# Minibinder mutations against small ribosomal subunit protein uS10

The target is small ribosomal subunit protein uS10 from Protostomia.

Target sequence: MASISDKPEKPSEAQENKIRVKMTSQNVQSLEKVSSDLIEAAHKIGIAIKGPARLPTKTLRITTRKTPCGEGSKTWDHFQMRIHKRVLNMLCPANMIKEITHIYISPDVNVEVTML

Starting binder: GSSELKKQLKPFAKYLFRQAKEVGFTREDLEEQLEAAVKAFKDFYKDDDDDDADDEEIEKLLPAIFSFIAGGNDDFIDLFDDD

Computed backbone of the complex, before any changes:
């Protein structure tokens, strides 16, 4: 009883596309929530999905002045921003993308869908 | 994309606007910081999968942000789209 041969055919096989979903956010908790919800939605529909790939967090750091020029000792501040990135790859027809993306997506999460 | 870049620049623009207003940066102070900011953002996006198109957008958007802030304009928000 081999488990490999029990994979059923998907009903929407015509014109299936490789689809990449890039998700970025400065809030890691929101990003994980949206990623998990997308994966769950894809599983309910039966869409083949790979991921999430957790890409390295990008950190921006900029040094700025804390005091106006010519007043007191030079002191410095910094601005720091971290962007977390997740990627999902799936194989589905274009008409199913709208069903998956109807989940609630937190406003602080940016989702980009690219057809490959 | 361009829309994603604008959204990511917005927190820095807000930070810089507050610092300029509360600390009292002069135009000279802001110009000194512009070069460092351009370099930092270019380096930040250089590791992305995208091509070098971000460099040109960064070189357009950051000076525009700094110019709006140096002029004390409240309408620098108009530089950012709300998707």
């Amino acid at each position: 009883m081999a488990s490999i041969s029990d994979k059923p055919e998907k009903p929407s096989e015509a014109q299936e596309n490789k689809i990449r979903v890039k998700m970025t956010s400065q809030n890691v908790q929101s990003l994980e929530k949206v990623s998990s919800d997308l994966i769950e939605a894809a599983h309910k529909i039966g869409i083949a999905i790979k991921g999430p790939a957790r890409l390295p967090t990008k950190t921006l750091r900029i040094t700025t002045r804390k005091t106006p020029c010519g007043e007191g000792s030079k002191t410095w501040d910094h601005f720091q921003m971290r962007i977390h990135k997740r990627v999902l790859n799936m194989l589905c027809p274009a008409n199913m993308i709208k069903e998956i993306t109807h989940i609630y997506i937190s406003p602080d999460v940016n989702v980009e869908v690219t057809m490959l | 994309g361009s829309s994603e870049l604008k959204k990511q620049l917005k927190p820095f623009a807000k930070y810089l606007f507050r610092q300029a207003k509360e600390v009292g940066f002069t135009r000279e102070d802001l110009e000194e910081q512009l070069e460092a900011a351009v370099k930092a953002f270019k380096d930040f996006y250089k590791d992305d999968d995208d091509d070098d198109a971000d460099d040109e957008e960064i070189e357009k958007l950051l000076p525009a942000i700094f110019s709006f802030i140096a002029g004390g304009n409240d309408d620098f928000i108009d530089l950012f789209d709300d998707d």

Every structure here, and every verdict on whether a mutation strengthens, weakens or maintains binding, comes from computation rather than measurement.

Trial 1. With p.Glu4Ser and p.Val23Ser in its first helix and p.Tyr45Leu in its second, the binder is predicted to bind about as well as the starting design. Neither version can be placed reliably on the target, so there are no contacts to compare. The starting design remains the parent.

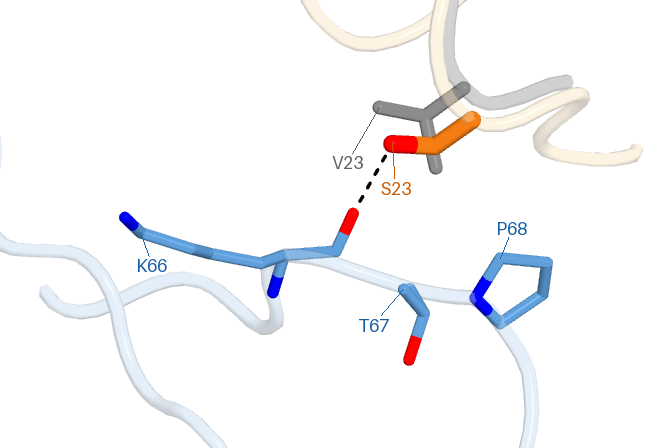
The binder's p.Val23Ser near target Lys66, Thr67 and Pro68, with the old side chain gray, the new one orange and target residues blue. These views use one predicted model apiece and draw its polar contacts as dashes; only those that persist from model to model count as bonds in the text.

Trial 2. The first-helix mutation p.Gln8Met is predicted to bind more tightly and becomes the parent. A defined complex emerges, with Met8 against Leu60, Met81 and Ile83 on the target's strands. A flexible, nonpolar side chain probably suits this hydrophobic patch better than an amide, which is costly to strip of water.

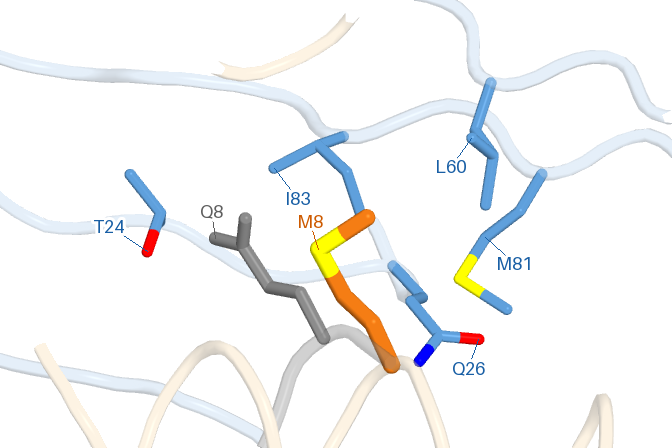
p.Gln8Met with target Leu60, Met81 and Ile83.

Trial 3. Combining p.Thr26Ser in a loop with p.Gln33Asp in the second helix gives tighter predicted binding, and both carry forward. Residue 26 makes no lasting target contact in either form. Asp33 rests on target Thr64, as glutamine did, and adds a hydrogen bond to the backbone of target Arg65. Binder Gln19 also gains one to target Asp77. These bonds may account for the gain, though neither mutation is tested alone.

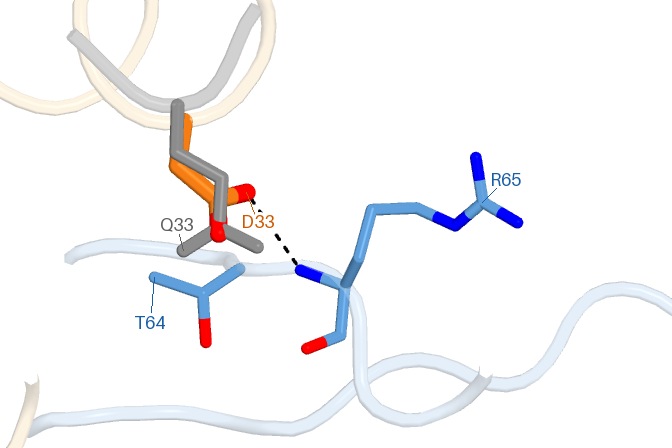
p.Gln33Asp with target Thr64 and Arg65.

Trial 4. The pair p.Lys7Phe and p.Phe44Tyr leaves predicted binding about level, and the parent stands. In the first helix, residue 7 exchanges a hydrogen bond to the backbone of target Val109 for packing around target Thr24 and Asn110. In the second, Tyr44 keeps phenylalanine's contacts with target Lys58, Leu60 and Ile83 but leaves Thr59. Gains and losses appear to cancel.

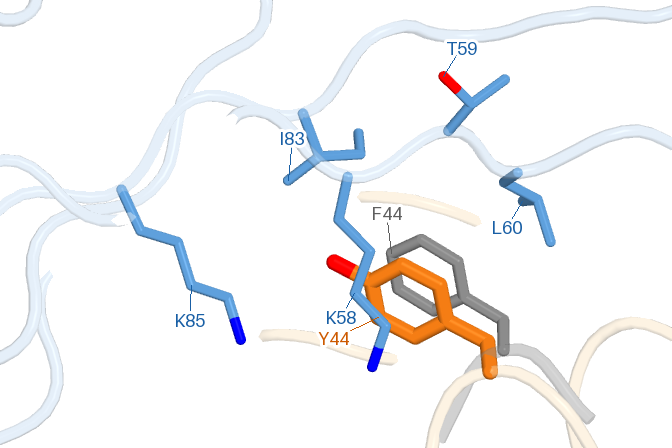
p.Phe44Tyr with target Lys58, Thr59, Leu60 and Ile83.

Trial 5. With p.Glu32Tyr in the second helix, the design is predicted to bind far more weakly. Glu32 forms a salt bridge with target Arg65 in the parent, whereas the variant has no dependable placement. Tyrosine cannot supply the negative charge, which suggests that this pairing helps anchor the helix.

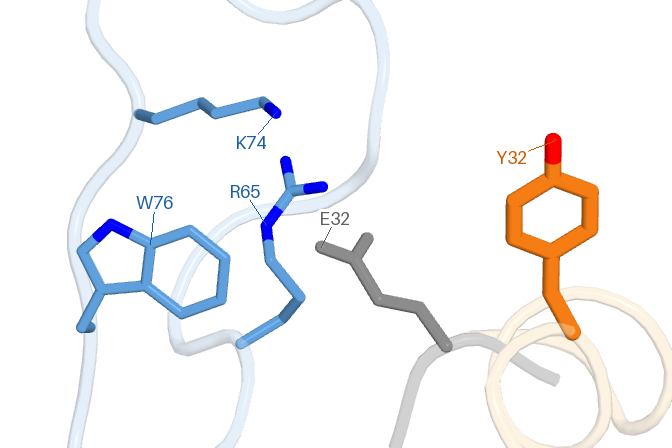
p.Glu32Tyr, overlaid on the parent's pose, with target Arg65, Lys74 and Trp76.

Trial 6. Much weaker binding is predicted for p.Tyr45Thr together with the loop mutation p.Asp51Phe. The complex becomes uncertain, although Tyr45 only grazes target Lys58 in the parent and Asp51 lies near a like charge, target Glu112. These contacts do not explain the loss.

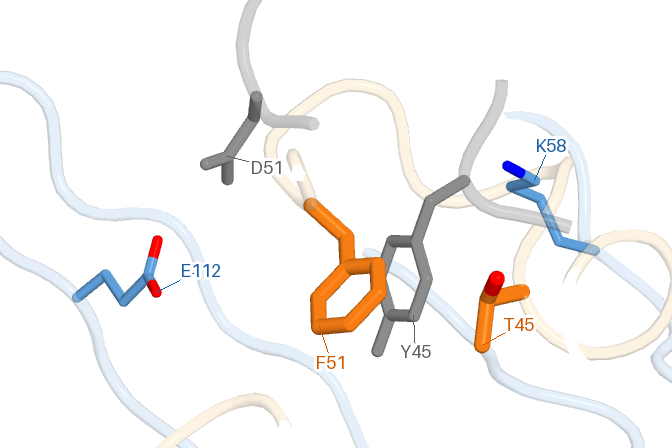
p.Tyr45Thr and p.Asp51Phe, overlaid on the parent's pose, with target Lys58 and Glu112.

Trial 7. A variant carrying p.Phe12Met, p.Gly24Ala and p.Glu32Phe is predicted to bind far more weakly, with no clear docking position. In the parent, first-helix Phe12 lies against target Ile62 and Phe79, while loop residue Gly24 just brushes target Pro68. Losing the Glu32 salt bridge could suffice, as trial 5 suggests, so the other mutations cannot be judged.

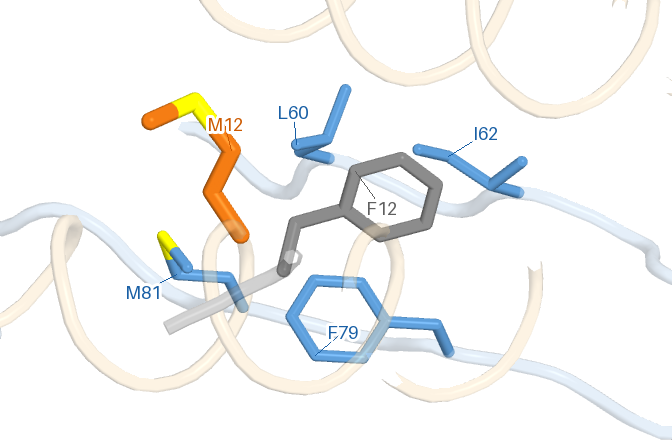
p.Phe12Met, overlaid on the parent's pose, with target Leu60, Ile62, Phe79 and Met81.

Trial 8. Pairing p.Ala40Tyr with p.Asp51Lys weakens predicted binding sharply. The parent's Ala40 fits against target Ile62 from the second helix, where a large ring may lack room. Lysine could in principle complement target Glu112, but the variant yields no trustworthy complex. Either mutation may be responsible.

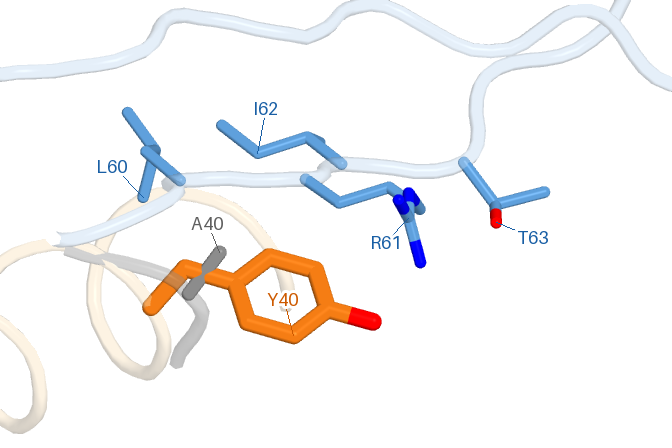
p.Ala40Tyr with target Leu60, Arg61, Ile62 and Thr63.

Trial 9. Together, p.Val23Tyr, p.Phe25Leu and p.Asp47Asn are predicted to bind more tightly, making this the new parent. At the end of the first helix, Tyr23 lies on target Lys66, where valine met Thr67 and Pro68. In the adjoining loop, Leu25 retains only Pro68 of the target stretch from Arg65 to Pro68 that phenylalanine covered. Residue 47 gives up a marginal contact with target Lys58. The contacts offer no clear reason for the gain.

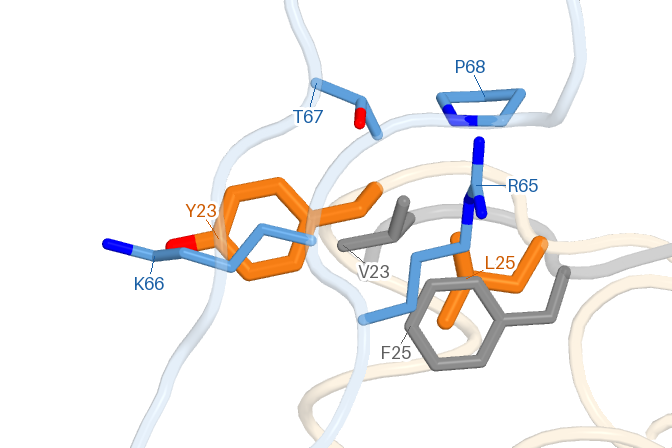
p.Val23Tyr and p.Phe25Leu with target Arg65, Lys66, Thr67 and Pro68.

Trial 10. The combination of p.Leu25Asn, p.Ala36Gln and p.Asp49Leu is predicted to bind much more weakly. Polar Asn25 loses leucine's packing on target Pro68, residue 36 stays marginal, and loop residue Leu49 reaches target Ile83. Elsewhere, the binder loses its hydrogen bonds to target Asn110 and Lys58, and Met8 leaves target Leu60. The new contacts apparently fail to offset this widespread loosening.

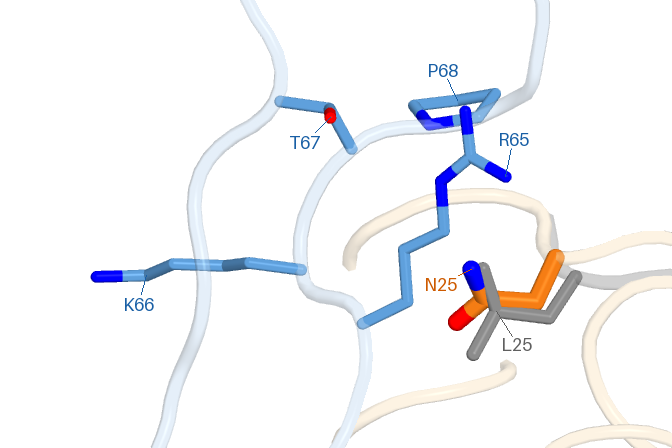
p.Leu25Asn with target Arg65, Lys66, Thr67 and Pro68.

Trial 11. On its own, p.Phe44Tyr is predicted to bind much as the parent does, and is not retained. Either residue hydrogen-bonds to target Lys58 through its backbone and lies against target Leu60 and Ile83, though tyrosine loses Thr59. The added hydroxyl seems to contribute little.

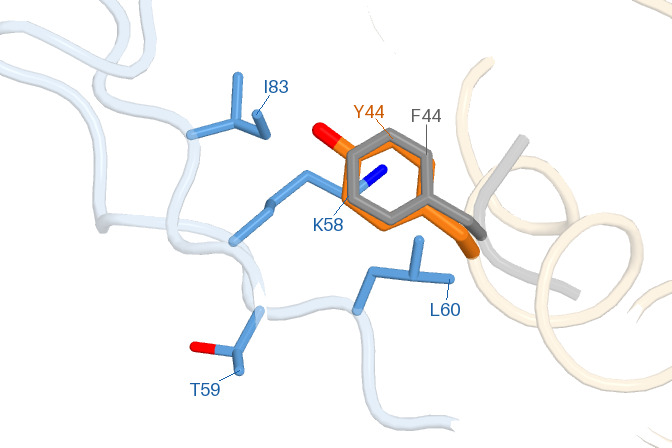
p.Phe44Tyr with target Lys58, Thr59, Leu60 and Ile83.

Trial 12. Predicted binding is essentially unchanged by p.Lys7Phe alone, so the parent stays. Hydrogen bonds to target Gln26, Pro107 and Val109 give way to ring packing on target Thr24, Ser25 and Asp108 through Asn110. Binder Glu4 trades its bond to target Thr24 for a salt bridge with Lys85, but also approaches the like-charged Glu112. This edge seems to accept polar or aromatic contacts.

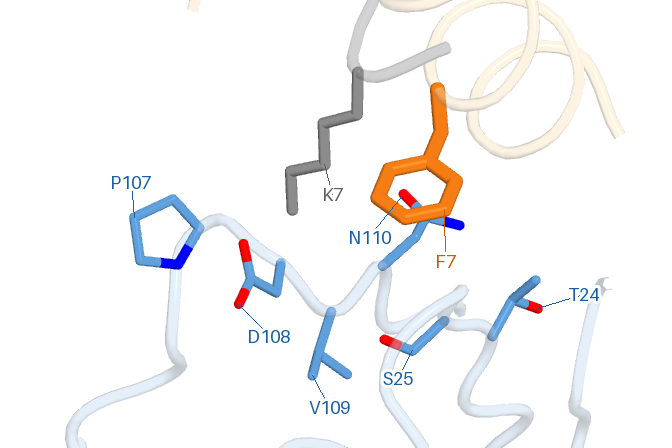
p.Lys7Phe with target Thr24, Ser25 and Pro107 through Asn110.

Trial 13. The second-helix mutations p.Asp29Asn and p.Asp33Glu are predicted to bind far more weakly. Neutral Asn29 loses aspartate's salt bridge with target Arg65 and its packing and hydrogen bond with target Cys69, while binder Leu25 slips off target Pro68. Glu33 preserves the contacts of Asp33. Position 29 is thus the likelier cause, though it is not isolated.

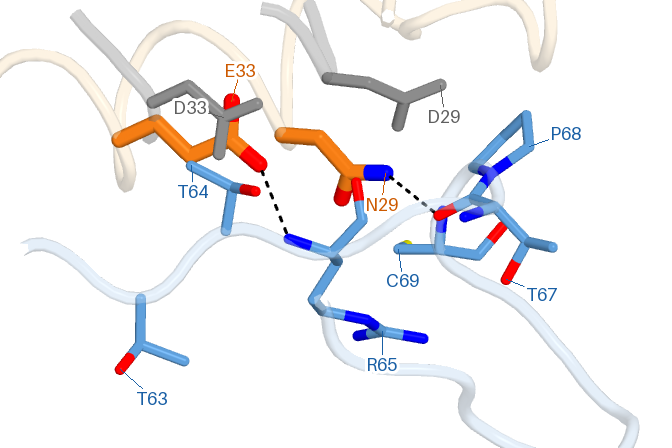
p.Asp29Asn and p.Asp33Glu with target Thr64, Arg65, Pro68 and Cys69.

Trial 14. Introducing p.Glu4Leu and p.Ile65Leu makes no appreciable difference to predicted binding, and neither is kept. Leu4 still touches target Asn110 but cannot form glutamate's hydrogen bond to target Thr24, which therefore looks dispensable. Binder residue 65, in the third helix, has no persistent target contact in either form.

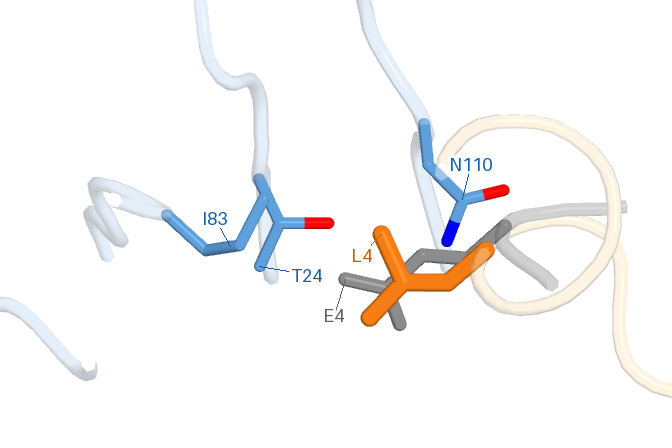
p.Glu4Leu with target Thr24, Ile83 and Asn110.

Trial 15. With p.Tyr15Lys and p.Phe44Tyr, the binder is predicted to bind far more weakly, and its placement becomes unreliable. In the parent's first helix, Tyr15 hydrogen-bonds to target Thr64 and Asp77 while its ring lies against Thr64 and Phe79. Since p.Phe44Tyr alone is neutral, replacing this tyrosine with a flexible, charged chain is the probable cause.

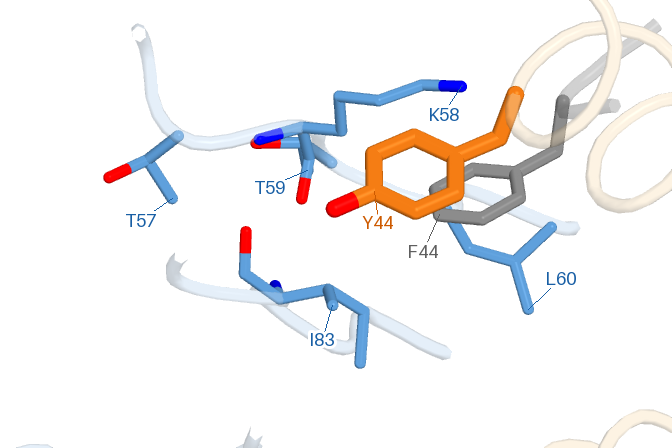
p.Phe44Tyr, overlaid on the parent's pose, with target Lys58, Thr59, Leu60 and Ile83.

Trial 16. The single mutation p.Tyr15Leu is predicted to bind more weakly. Leucine keeps the contact with target Phe79 but loses Thr64 and the hydrogen bond to Asp77. The milder loss than with lysine suggests that nonpolar packing supplies part of tyrosine's value, and its reach and hydroxyl the rest.

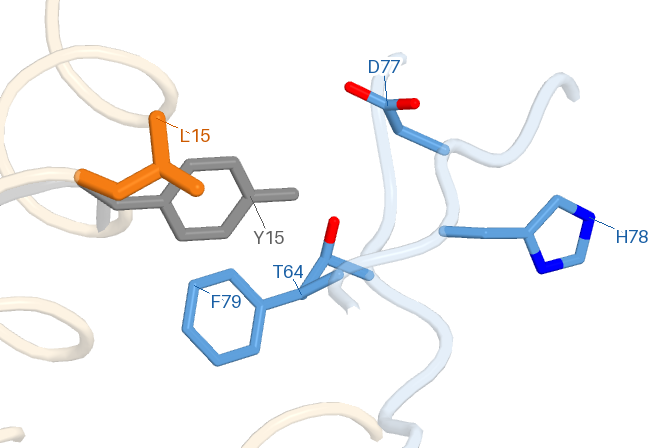
p.Tyr15Leu with target Thr64, Asp77 and Phe79.

Trial 17. Predicted binding becomes much weaker with p.Phe12Ile and p.Glu32Arg. Ile12 keeps target Ile62 but exchanges Phe79 for Leu60 and Met81. Arg32 hydrogen-bonds to the target backbone at Arg65 and Thr67, yet sets a positive charge beside Arg65 in place of the salt bridge. This fits the earlier losses at position 32, although residue 12 may contribute.

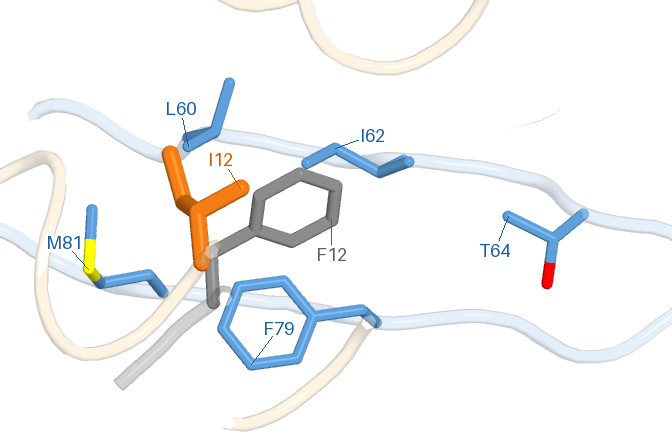
p.Phe12Ile with target Leu60, Ile62, Phe79 and Met81.

Trial 18. The variant with p.Pro11Ile and p.Phe44Tyr is predicted to bind more tightly and becomes the parent. Ile11 lies on target Met81 as proline did, Tyr44 keeps phenylalanine's contacts, and binder Phe12 gains target Thr64. Trial 11 points to p.Pro11Ile as the deciding change, at least alongside Tyr44. Restoring the backbone amide hydrogen that proline lacks may steady the first helix.

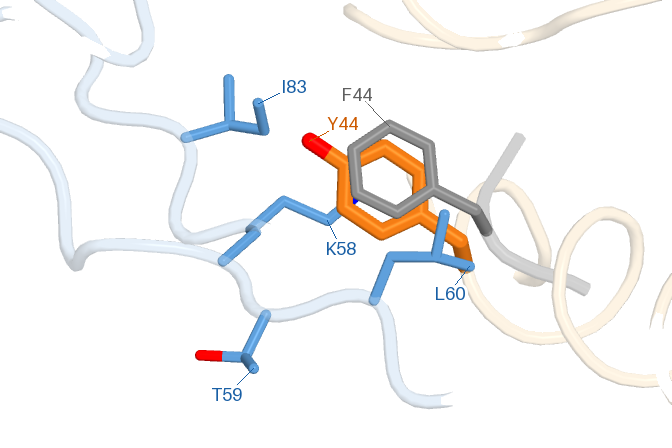
p.Phe44Tyr with target Lys58, Thr59, Leu60 and Ile83.

Trial 19. For p.Phe41Ile in the second helix, the prediction is far weaker binding. Phe41 spans target Leu60 and Ile62, while the variant finds no convincing position. Isoleucine is also hydrophobic, so the ring's size and shape probably matter.

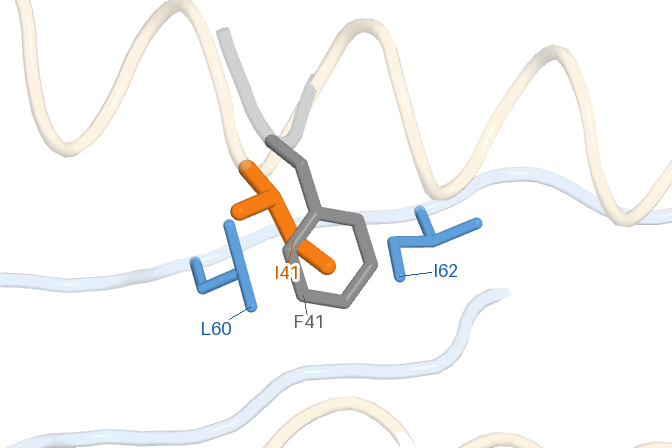
p.Phe41Ile with target Leu60 and Ile62.

The best design is that of trial 18, predicted to bind far more tightly than the start through a confidently modelled interface. It carries p.Gln8Met, p.Pro11Ile, p.Val23Tyr, p.Phe25Leu, p.Thr26Ser, p.Gln33Asp, p.Phe44Tyr and p.Asp47Asn.

Final binder: GSSELKKMLKIFAKYLFRQAKEYGLSREDLEEDLEAAVKAFKDYYKNDDDDDADDEEIEKLLPAIFSFIAGGNDDFIDLFDDD

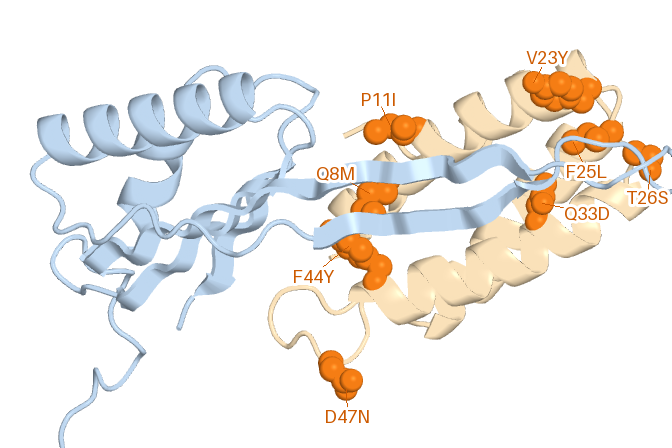
The final complex, with the target pale blue, the binder pale orange and side chains that differ from the start as orange spheres.

The predictions favor a binder that covers the target's hydrophobic strand surface of Leu60, Ile62, Phe79, Met81 and Ile83. On the binder, this calls for nonpolar Met8 and Ile11, an aromatic ring at 41, and either phenylalanine or tyrosine at 44. Phe12 and the small Ala40 also lie here, though neither is tested alone.

Beside this surface, the predictions favor binder Tyr15 for hydrogen bonds to target Thr64 and Asp77, and acidic residues at 29, 32 and 33 along the target segment from Thr64 to Cys69. The clearest case among these acids is Glu32, paired with target Arg65. Binder Tyr23 and Leu25 cover target Lys66 through Pro68, while positions 4 and 7 appear tolerant.

The changes to avoid are removing the charge at 32 and replacing the rings at 15 or 41. With less certainty, the predictions also disfavor a neutral residue at 29, a polar one at 25 and bulk at 40.